User: The target is lipoprotein NlpI from an unclassified Synechococcus: MPLRRSLAALALALCTFSATGCDNWSFEFKGPSIEMPGFEFNSGKPNPLQISGEKKWHSGDFQGALEDFNKLIKEEPNNAYAYFSRASSLASLGKLQEAINASNKAIELDPNLAEAYENRGSVKAMMGNQGGALLDFNRAIERDENFASAYRNRGAVKSDLGNYEGALIDLNKAIKLDPNYADAYRIRALTHDRNGNVTDTCKDLKKASSLGDDSATRTLENPKNSGLCK

The starting minibinder is: MSEEEEKEYKEILKLMEELDDIEDKIIAEIMEGGEDKEEKQALLKKINEVLDYLAMILQSPSPEAKEYYKKQVKKVLS

The two are predicted to dock like this:
Amino acid sequence: MPLRRSLAALALALCTFSATGCDNWSFEFKGPSIEMPGFEFNSGKPNPLQISGEKKWHSGDFQGALEDFNKLIKEEPNNAYAYFSRASSLASLGKLQEAINASNKAIELDPNLAEAYENRGSVKAMMGNQGGALLDFNRAIERDENFASAYRNRGAVKSDLGNYEGALIDLNKAIKLDPNYADAYRIRALTHDRNGNVTDTCKDLKKASSLGDDSATRTLENPKNSGLCK
Amino acid sequence: MSEEEEKEYKEILKLMEELDDIEDKIIAEIMEGGEDKEEKQALLKKINEVLDYLAMILQSPSPEAKEYYKKQVKKVLS
């Protein structure tokens, strides 16, 4: 009994690196995500370049966003948040090593900027460094214990590493902090599926879909998944 | 966790933090445009593999899975 359970756990963990036939559901899995939260500035107006760059980023114009943040850094070379914003834009363009370097500069200028650690963690995971990603998500949460996206991202990495119990704890926390976090429900559904909890998988997929998660909707509508939610 | 398991956990975590710092330095060197870019990229790939296996040791639910990943670390470093 214990050996068979241990071999099953190992086989399930190895499925995250091998063929797609291990999951019960045909998921569109997406690891940790790149974020661009809105700038908050307590003592005055943000620089117009910060505002413009954020608007471009959210519209999908990542190159235009990058150009604005580069100009901002030229004007304000010690602005840690601008380097983080540059890192987020670079990551969205797939320039992952440049994004790490920009995040490192942001952290050097402000070691308490939780967003920079979270961004660096997400980029590390995209580069295939899930160990480094875990370290950075821990650092982000240490700086902001209410950082819903950092919990969601750490949960995603733990799920990929086969720690489904630890992943569910983190994903439950992300959902508690933001009950409308569609992404977190979708990742919790995947984690439940990997953990063999078909009922919970279905419940979370329906919730994510109702919150507008297109990947969850496509998963529910996929003919290969027909009958799993009945 | 036993005291032995907690000490091993902390030692592995410390090694991961050291490798993470080395990786950040290598990335900074690549961005500076120096020579040996291909060699540095290959080293990053090895460090990433070791970091992932160390993370799997820490996140693994069973002694058998931990032993498998320990063997993989030795294989990458050889």

Where do they meet?

Expert: Two binder helices lie across a mostly helical site. On the target, Arg120, Lys124 and Arg139 offer positive charge, Ile100, Leu135 and Leu161 offer hydrophobic surface, and the turn around Asn129 offers hydrogen bonds. All structures and outcomes here are computed predictions, with nothing measured in a lab.

User: The first round is N48K, in binder helix 2, where Asn48 rests against target Asn129. Does it push affinity up or down?

Expert: Down, by prediction, so the starting design remains the incumbent. Lys48 still meets Asn129, but binder Gln41 loses its hydrogen bond to target Gln97, and binder Asp52 its packing against target Asn129 and Gln130. The longer side chain may unsettle the helix's fit.

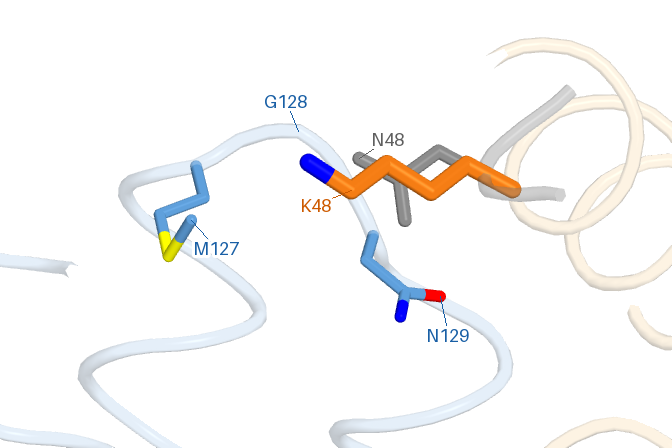
N48K is shown near target Met127, Gly128 and Asn129, with the old side chain gray, the new one orange and target residues blue. In every panel, a dashed line is a polar contact in that particular model; some don't hold up in repeat predictions, and the text doesn't count them.

User: Binder Ile27 touches target Gln97 and Ile100, and binder Gln41 hydrogen-bonds to that same glutamine. Do I27V and Q41M together favour complex formation?

Expert: They are predicted to disfavour it. Val27 reaches only Ile100, and Met41 merely grazes Gln97. Either lost contact could be responsible.

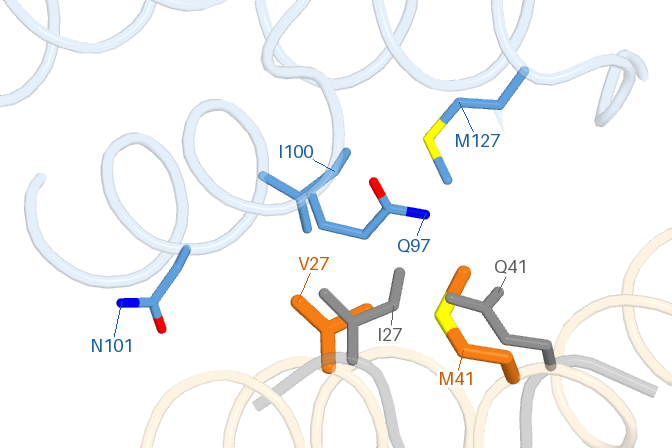
I27V and Q41M are shown with target Gln97, Ile100, Asn101 and Met127.

User: Binder Asp52 contacts target Asn129 and Gln130 and hydrogen-bonds to the backbone of Gln130 and Gly131. Is D52N tolerated without loss of affinity?

Expert: Yes, and predicted affinity improves greatly, making this the incumbent. Asn52 gives up the packing but bonds to the target backbone at Gly128, Gln130 and Gly131. An amide both donates and accepts hydrogen bonds, which probably suits this turn better than a carboxylate does.

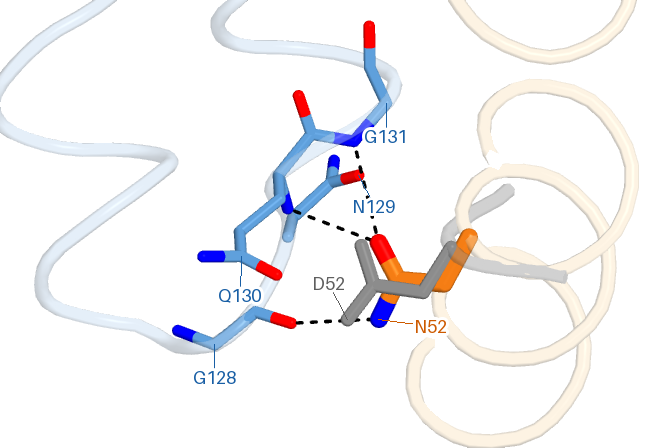
D52N is shown beside target Gly128 through Gly131.

User: Binder Met31 lies against target Gln97, Glu98 and Asn101, while binder Asn48 now hydrogen-bonds to target Asn129. Would one anticipate weaker binding from M31V with N48K?

Expert: No, better binding is expected, and both changes carry forward. Val31 keeps the same partners, while Lys48 bonds to the backbone of target Met127 and lies along Gly128 and Asn129. Lysine hurt earlier, so either valine outweighs it or it fits better beside binder Asn52.

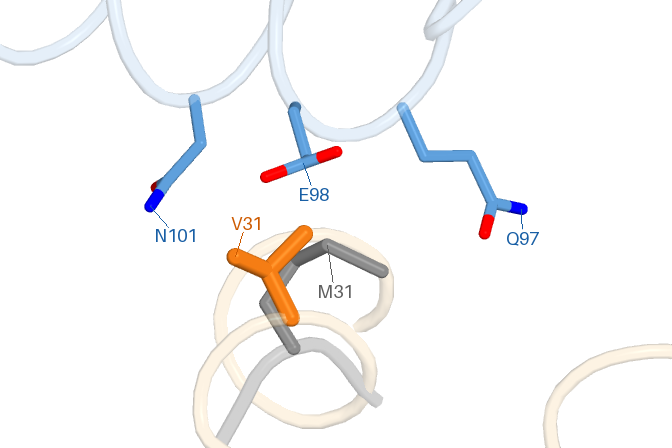
M31V is shown with target Gln97, Glu98 and Asn101.

User: V31D and K48A replace the side chains making those very contacts. Which way does affinity move?

Expert: Downward, in the prediction. Asp31 retains only target Asn101, now with a hydrogen bond, and Ala48 only target Asn129. Binder Asp24 and Ile27 also lose touch with target Asn104 and Gln97, respectively. Reduced packing or repulsion from target Glu98 may contribute.

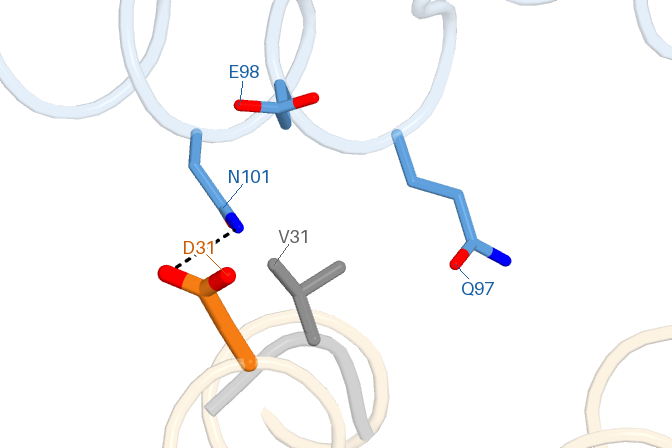
V31D is shown with target Gln97, Glu98 and Asn101.

User: Binder Glu23 hydrogen-bonds to target Asn129, and Ser62, in a binder loop, has no lasting contact. What is your opinion of E23N with S62D: affinity up or down?

Expert: Up, as modelled, and both join the incumbent. Asn23 only brushes target Lys124 and Asn129, and Asp62 finds no steady partner, so the contacts leave the gain unexplained.

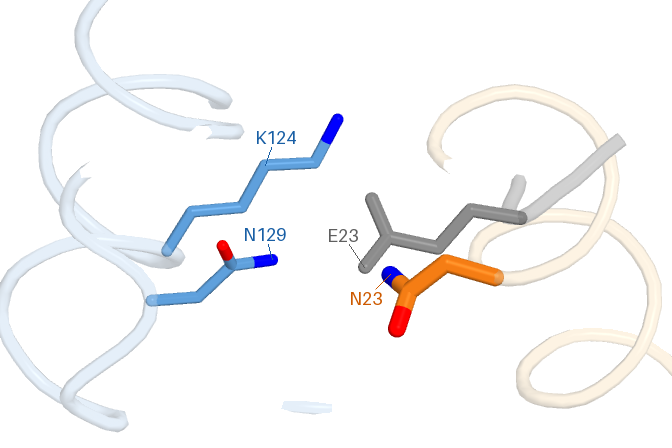
E23N is shown near target Lys124 and Asn129.

User: Binder Gln41 bonds to target Gln97, and binder Met56 nestles against target Ala13, Phe17 and Leu161. Is complex formation favoured or disfavoured by Q41E with M56K?

Expert: Neither, by prediction, so the incumbent stays. Glu41 preserves the bond, while Lys56 keeps only Leu161, suggesting the other two hydrophobic contacts are dispensable.

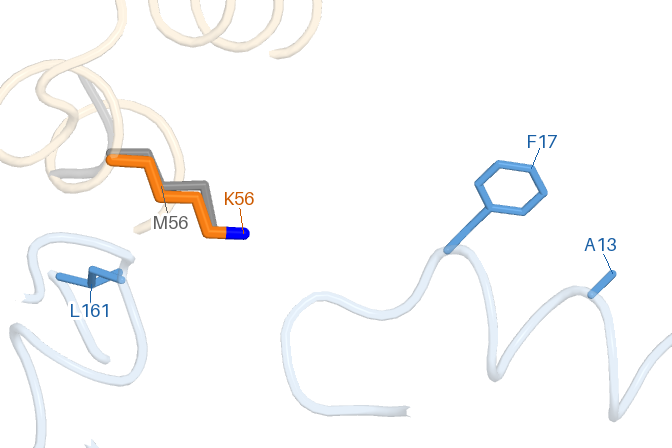
M56K is shown with target Ala13, Phe17 and Leu161.

User: Binder Glu17 touches target Leu135, while binder Gln59 touches target Leu134 and Leu161 and bonds to Asn163. Is E17D with Q59A tolerated?

Expert: Yes, with computed affinity about unchanged, though neither is kept. Asp17 forms a salt bridge with target Arg139, Ala59 touches only Asn163, and binder Asn52 gains packing against target Gln130. Gains and losses may cancel.

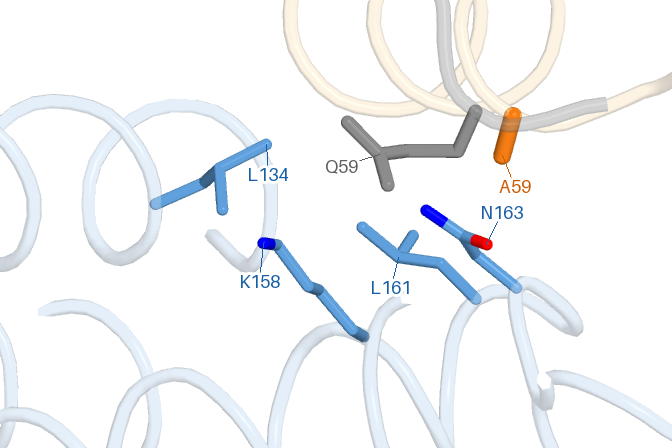
Q59A is shown with target Leu134, Lys158, Leu161 and Asn163.

User: Binder Asp24 makes salt bridges with target Arg120 and Lys124. Should D24N bind less well than the incumbent?

Expert: No, comparable binding is expected, and Asp24 stays. Asn24 rests against Arg120 and hydrogen-bonds to Lys124, with a backbone hydrogen bond to target Asn104. Binder Tyr53 also reaches target Phe17. These contacts plausibly compensate for the missing charge.

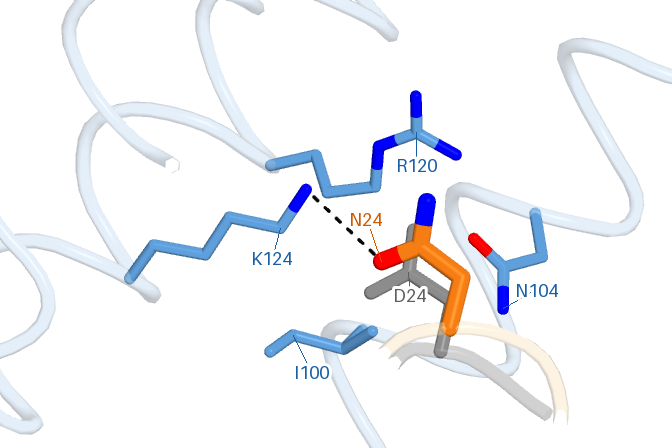
D24N is shown with target Ile100, Asn104, Arg120 and Lys124.

User: Ala65, in binder helix 3, just grazes target Ala9. Where does affinity go with A65E?

Expert: Predicted affinity stays put, as does the incumbent. Glu65 has no persistent target contact, so this position seems peripheral.

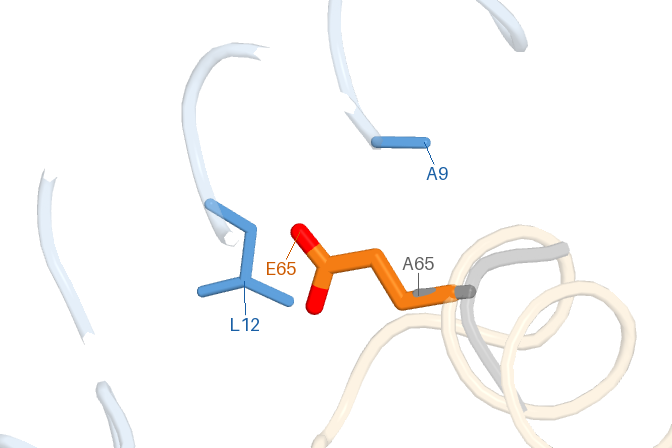
A65E is shown near target Ala9 and Leu12.

User: Binder Ile27 sits against target Gln97 and Ile100, while binder Leu44 scarcely reaches Gln97. Do I27L and L44F push affinity up or down?

Expert: Sharply down, in the prediction. Leu27 keeps both partners and Phe44 meets target Met127, but binder Val31 loses target Glu98, and binder Gln41 its bond to Gln97. Altered branching or aromatic bulk may shift this end of the interface.

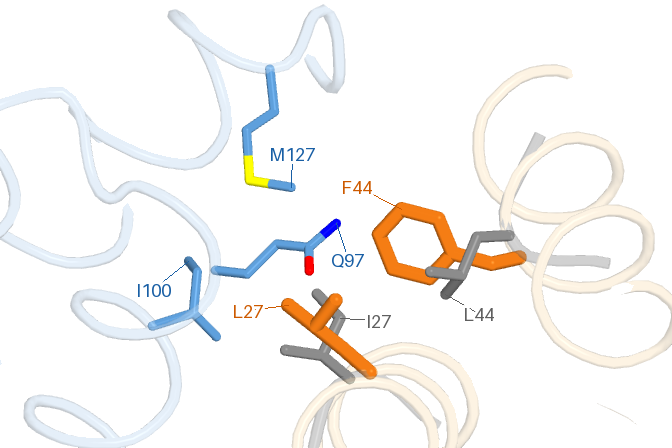
I27L and L44F are shown with target Gln97, Ile100 and Met127.

User: Binder loop residue Asp36 has no stable target partner, whereas Gln41 has its bond to target Gln97. Does D36H with Q41E favour the complex?

Expert: Modelled formation is essentially unaffected, and neither is adopted. His36 also lacks a partner and Glu41 maintains the bond, which probably explains it.

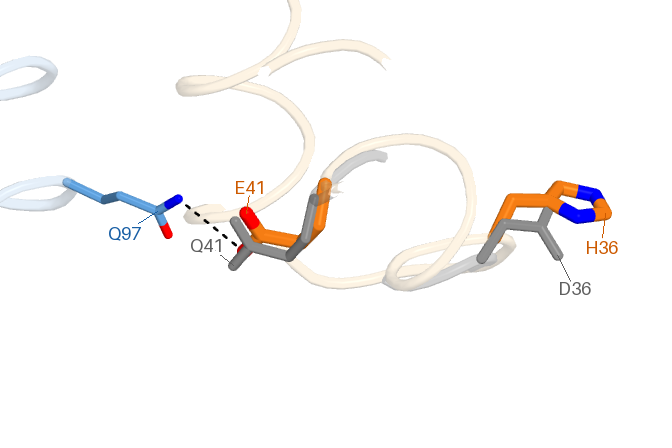
Q41E and D36H are shown with target Gln97.

User: Is Q41E alone tolerated at that hydrogen bond?

Expert: Yes, with similar predicted affinity, so the incumbent stands. The bond persists, presumably because either side chain can accept it from target Gln97.

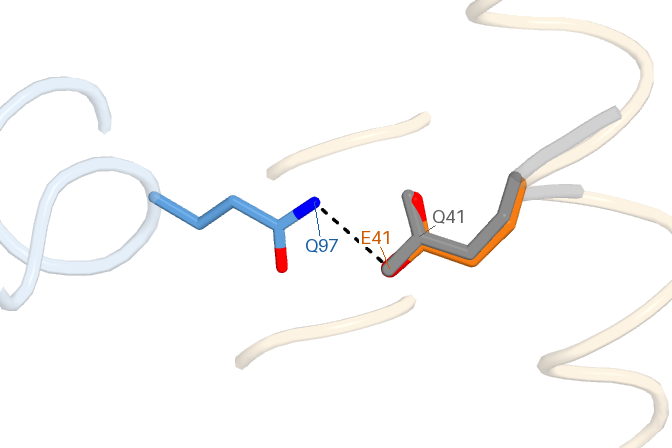
Q41E is shown beside target Gln97.

User: This round pairs I27L, at the contact with target Gln97 and Ile100, with Q59N, where glutamine meets target Leu134, Leu161 and Asn163. Would one anticipate weaker binding?

Expert: Yes, much weaker binding is predicted. Leu27 retains its partners, and Asn59 still bonds to Asn163 but loses Leu134. Again binder Val31 loses target Glu98 and binder Gln41 its hydrogen bond. The recurrence casts suspicion on leucine, although I27L is not tested alone.

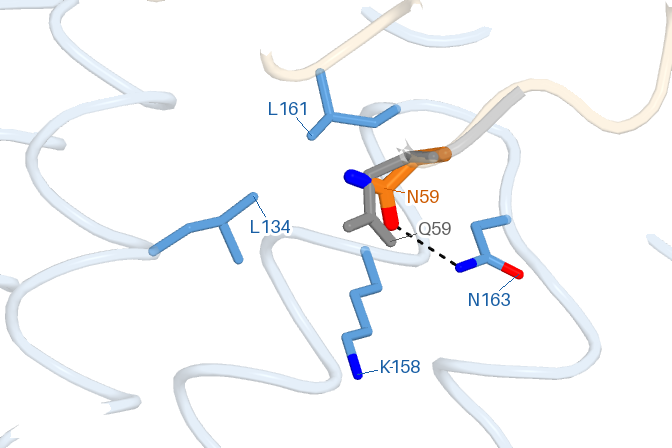
Q59N is shown with target Leu134, Lys158, Leu161 and Asn163.

User: Which way does affinity move when Q59N instead accompanies K48V, replacing the lysine along target Met127, Gly128 and Asn129?

Expert: Hardly anywhere, as computed, and the incumbent remains. Val48 touches only Asn129, and Asn59 behaves as before. This suggests lysine's backbone bond is optional, and strengthens the suspicion of Leu27.

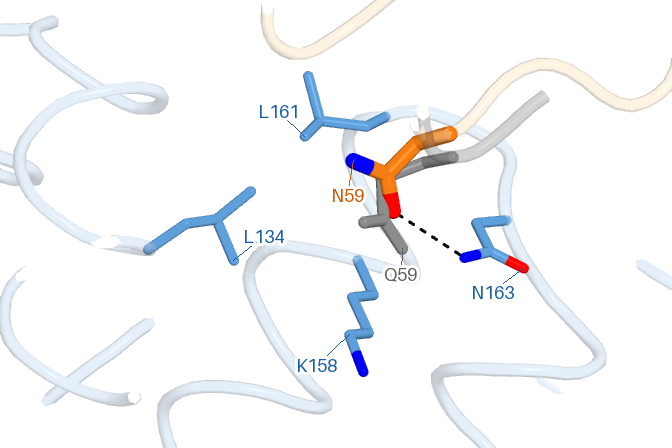
Q59N is shown near target Leu134, Lys158, Leu161 and Asn163.

User: Binder Val31 touches target Gln97, Glu98 and Asn101, and binder Lys48 bonds to target Met127. Do V31M and K48N raise or lower affinity?

Expert: They are predicted to lower it. Met31 keeps the same partners, Asn48 bonds to target Asn129 instead, and binder Gln59 adds packing against target Asn163. This mirrors the fourth round. Compact valine may fit better, but the paired changes prevent a firm attribution.

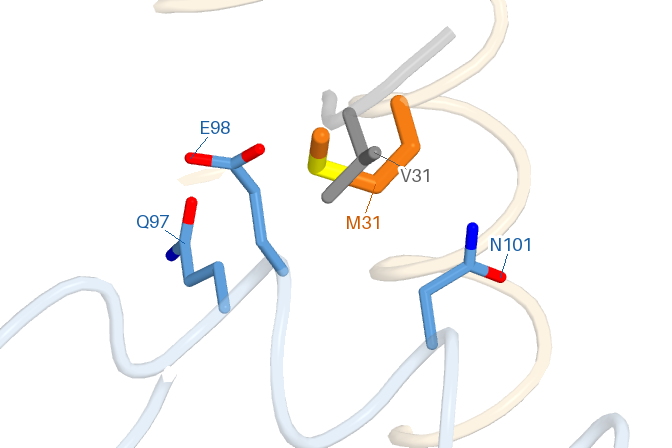
V31M is shown with target Gln97, Glu98 and Asn101.

User: Which design is best overall?

Expert: The incumbent carrying E23N, M31V, N48K, D52N and S62D, predicted to bind far better than the start: MSEEEEKEYKEILKLMEELDDINDKIIAEIVEGGEDKEEKQALLKKIKEVLNYLAMILQSPDPEAKEYYKKQVKKVLS

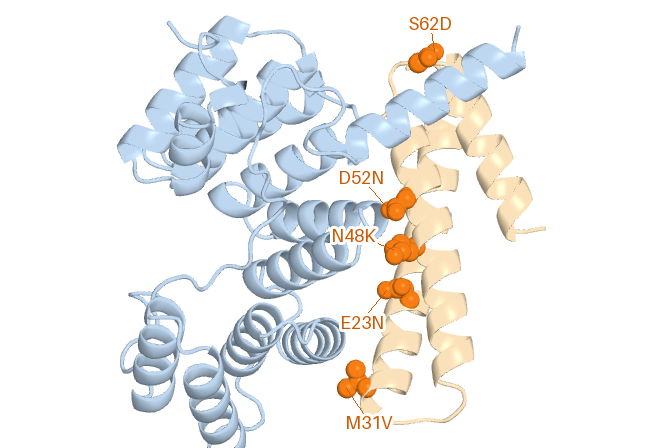
The final complex is shown with the target pale blue, the binder pale orange and changed side chains as orange spheres.

User: What does this target want from a binder?

Expert: The predictions most clearly favour a neutral amide at binder position 52, bonding to the target backbone at Gly128, Gln130 and Gly131. Around target Gln97, they favour isoleucine at 27, a hydrogen-bond acceptor at 41, and valine at 31, the last supported only together with lysine at 48. Binder Asn23 and Asp62 help as a pair, for unclear reasons.

Binder Asp20 and Asp24 meet the target's positive patch, though asparagine serves at 24. Binder Met16 covers target Leu135, and binder Glu64, Tyr68 and Tyr69 engage the target's first helix, all untested. Positions 17, 36, 56, 59 and 65 appear tolerant.

The predictions argue against aspartate at 52 and, from paired changes only, against leucine or valine at 27, aspartate at 31, methionine at 41 and phenylalanine at 44. They favour preserving the hydrogen bond to target Gln97, since every variant that loses it fares worse.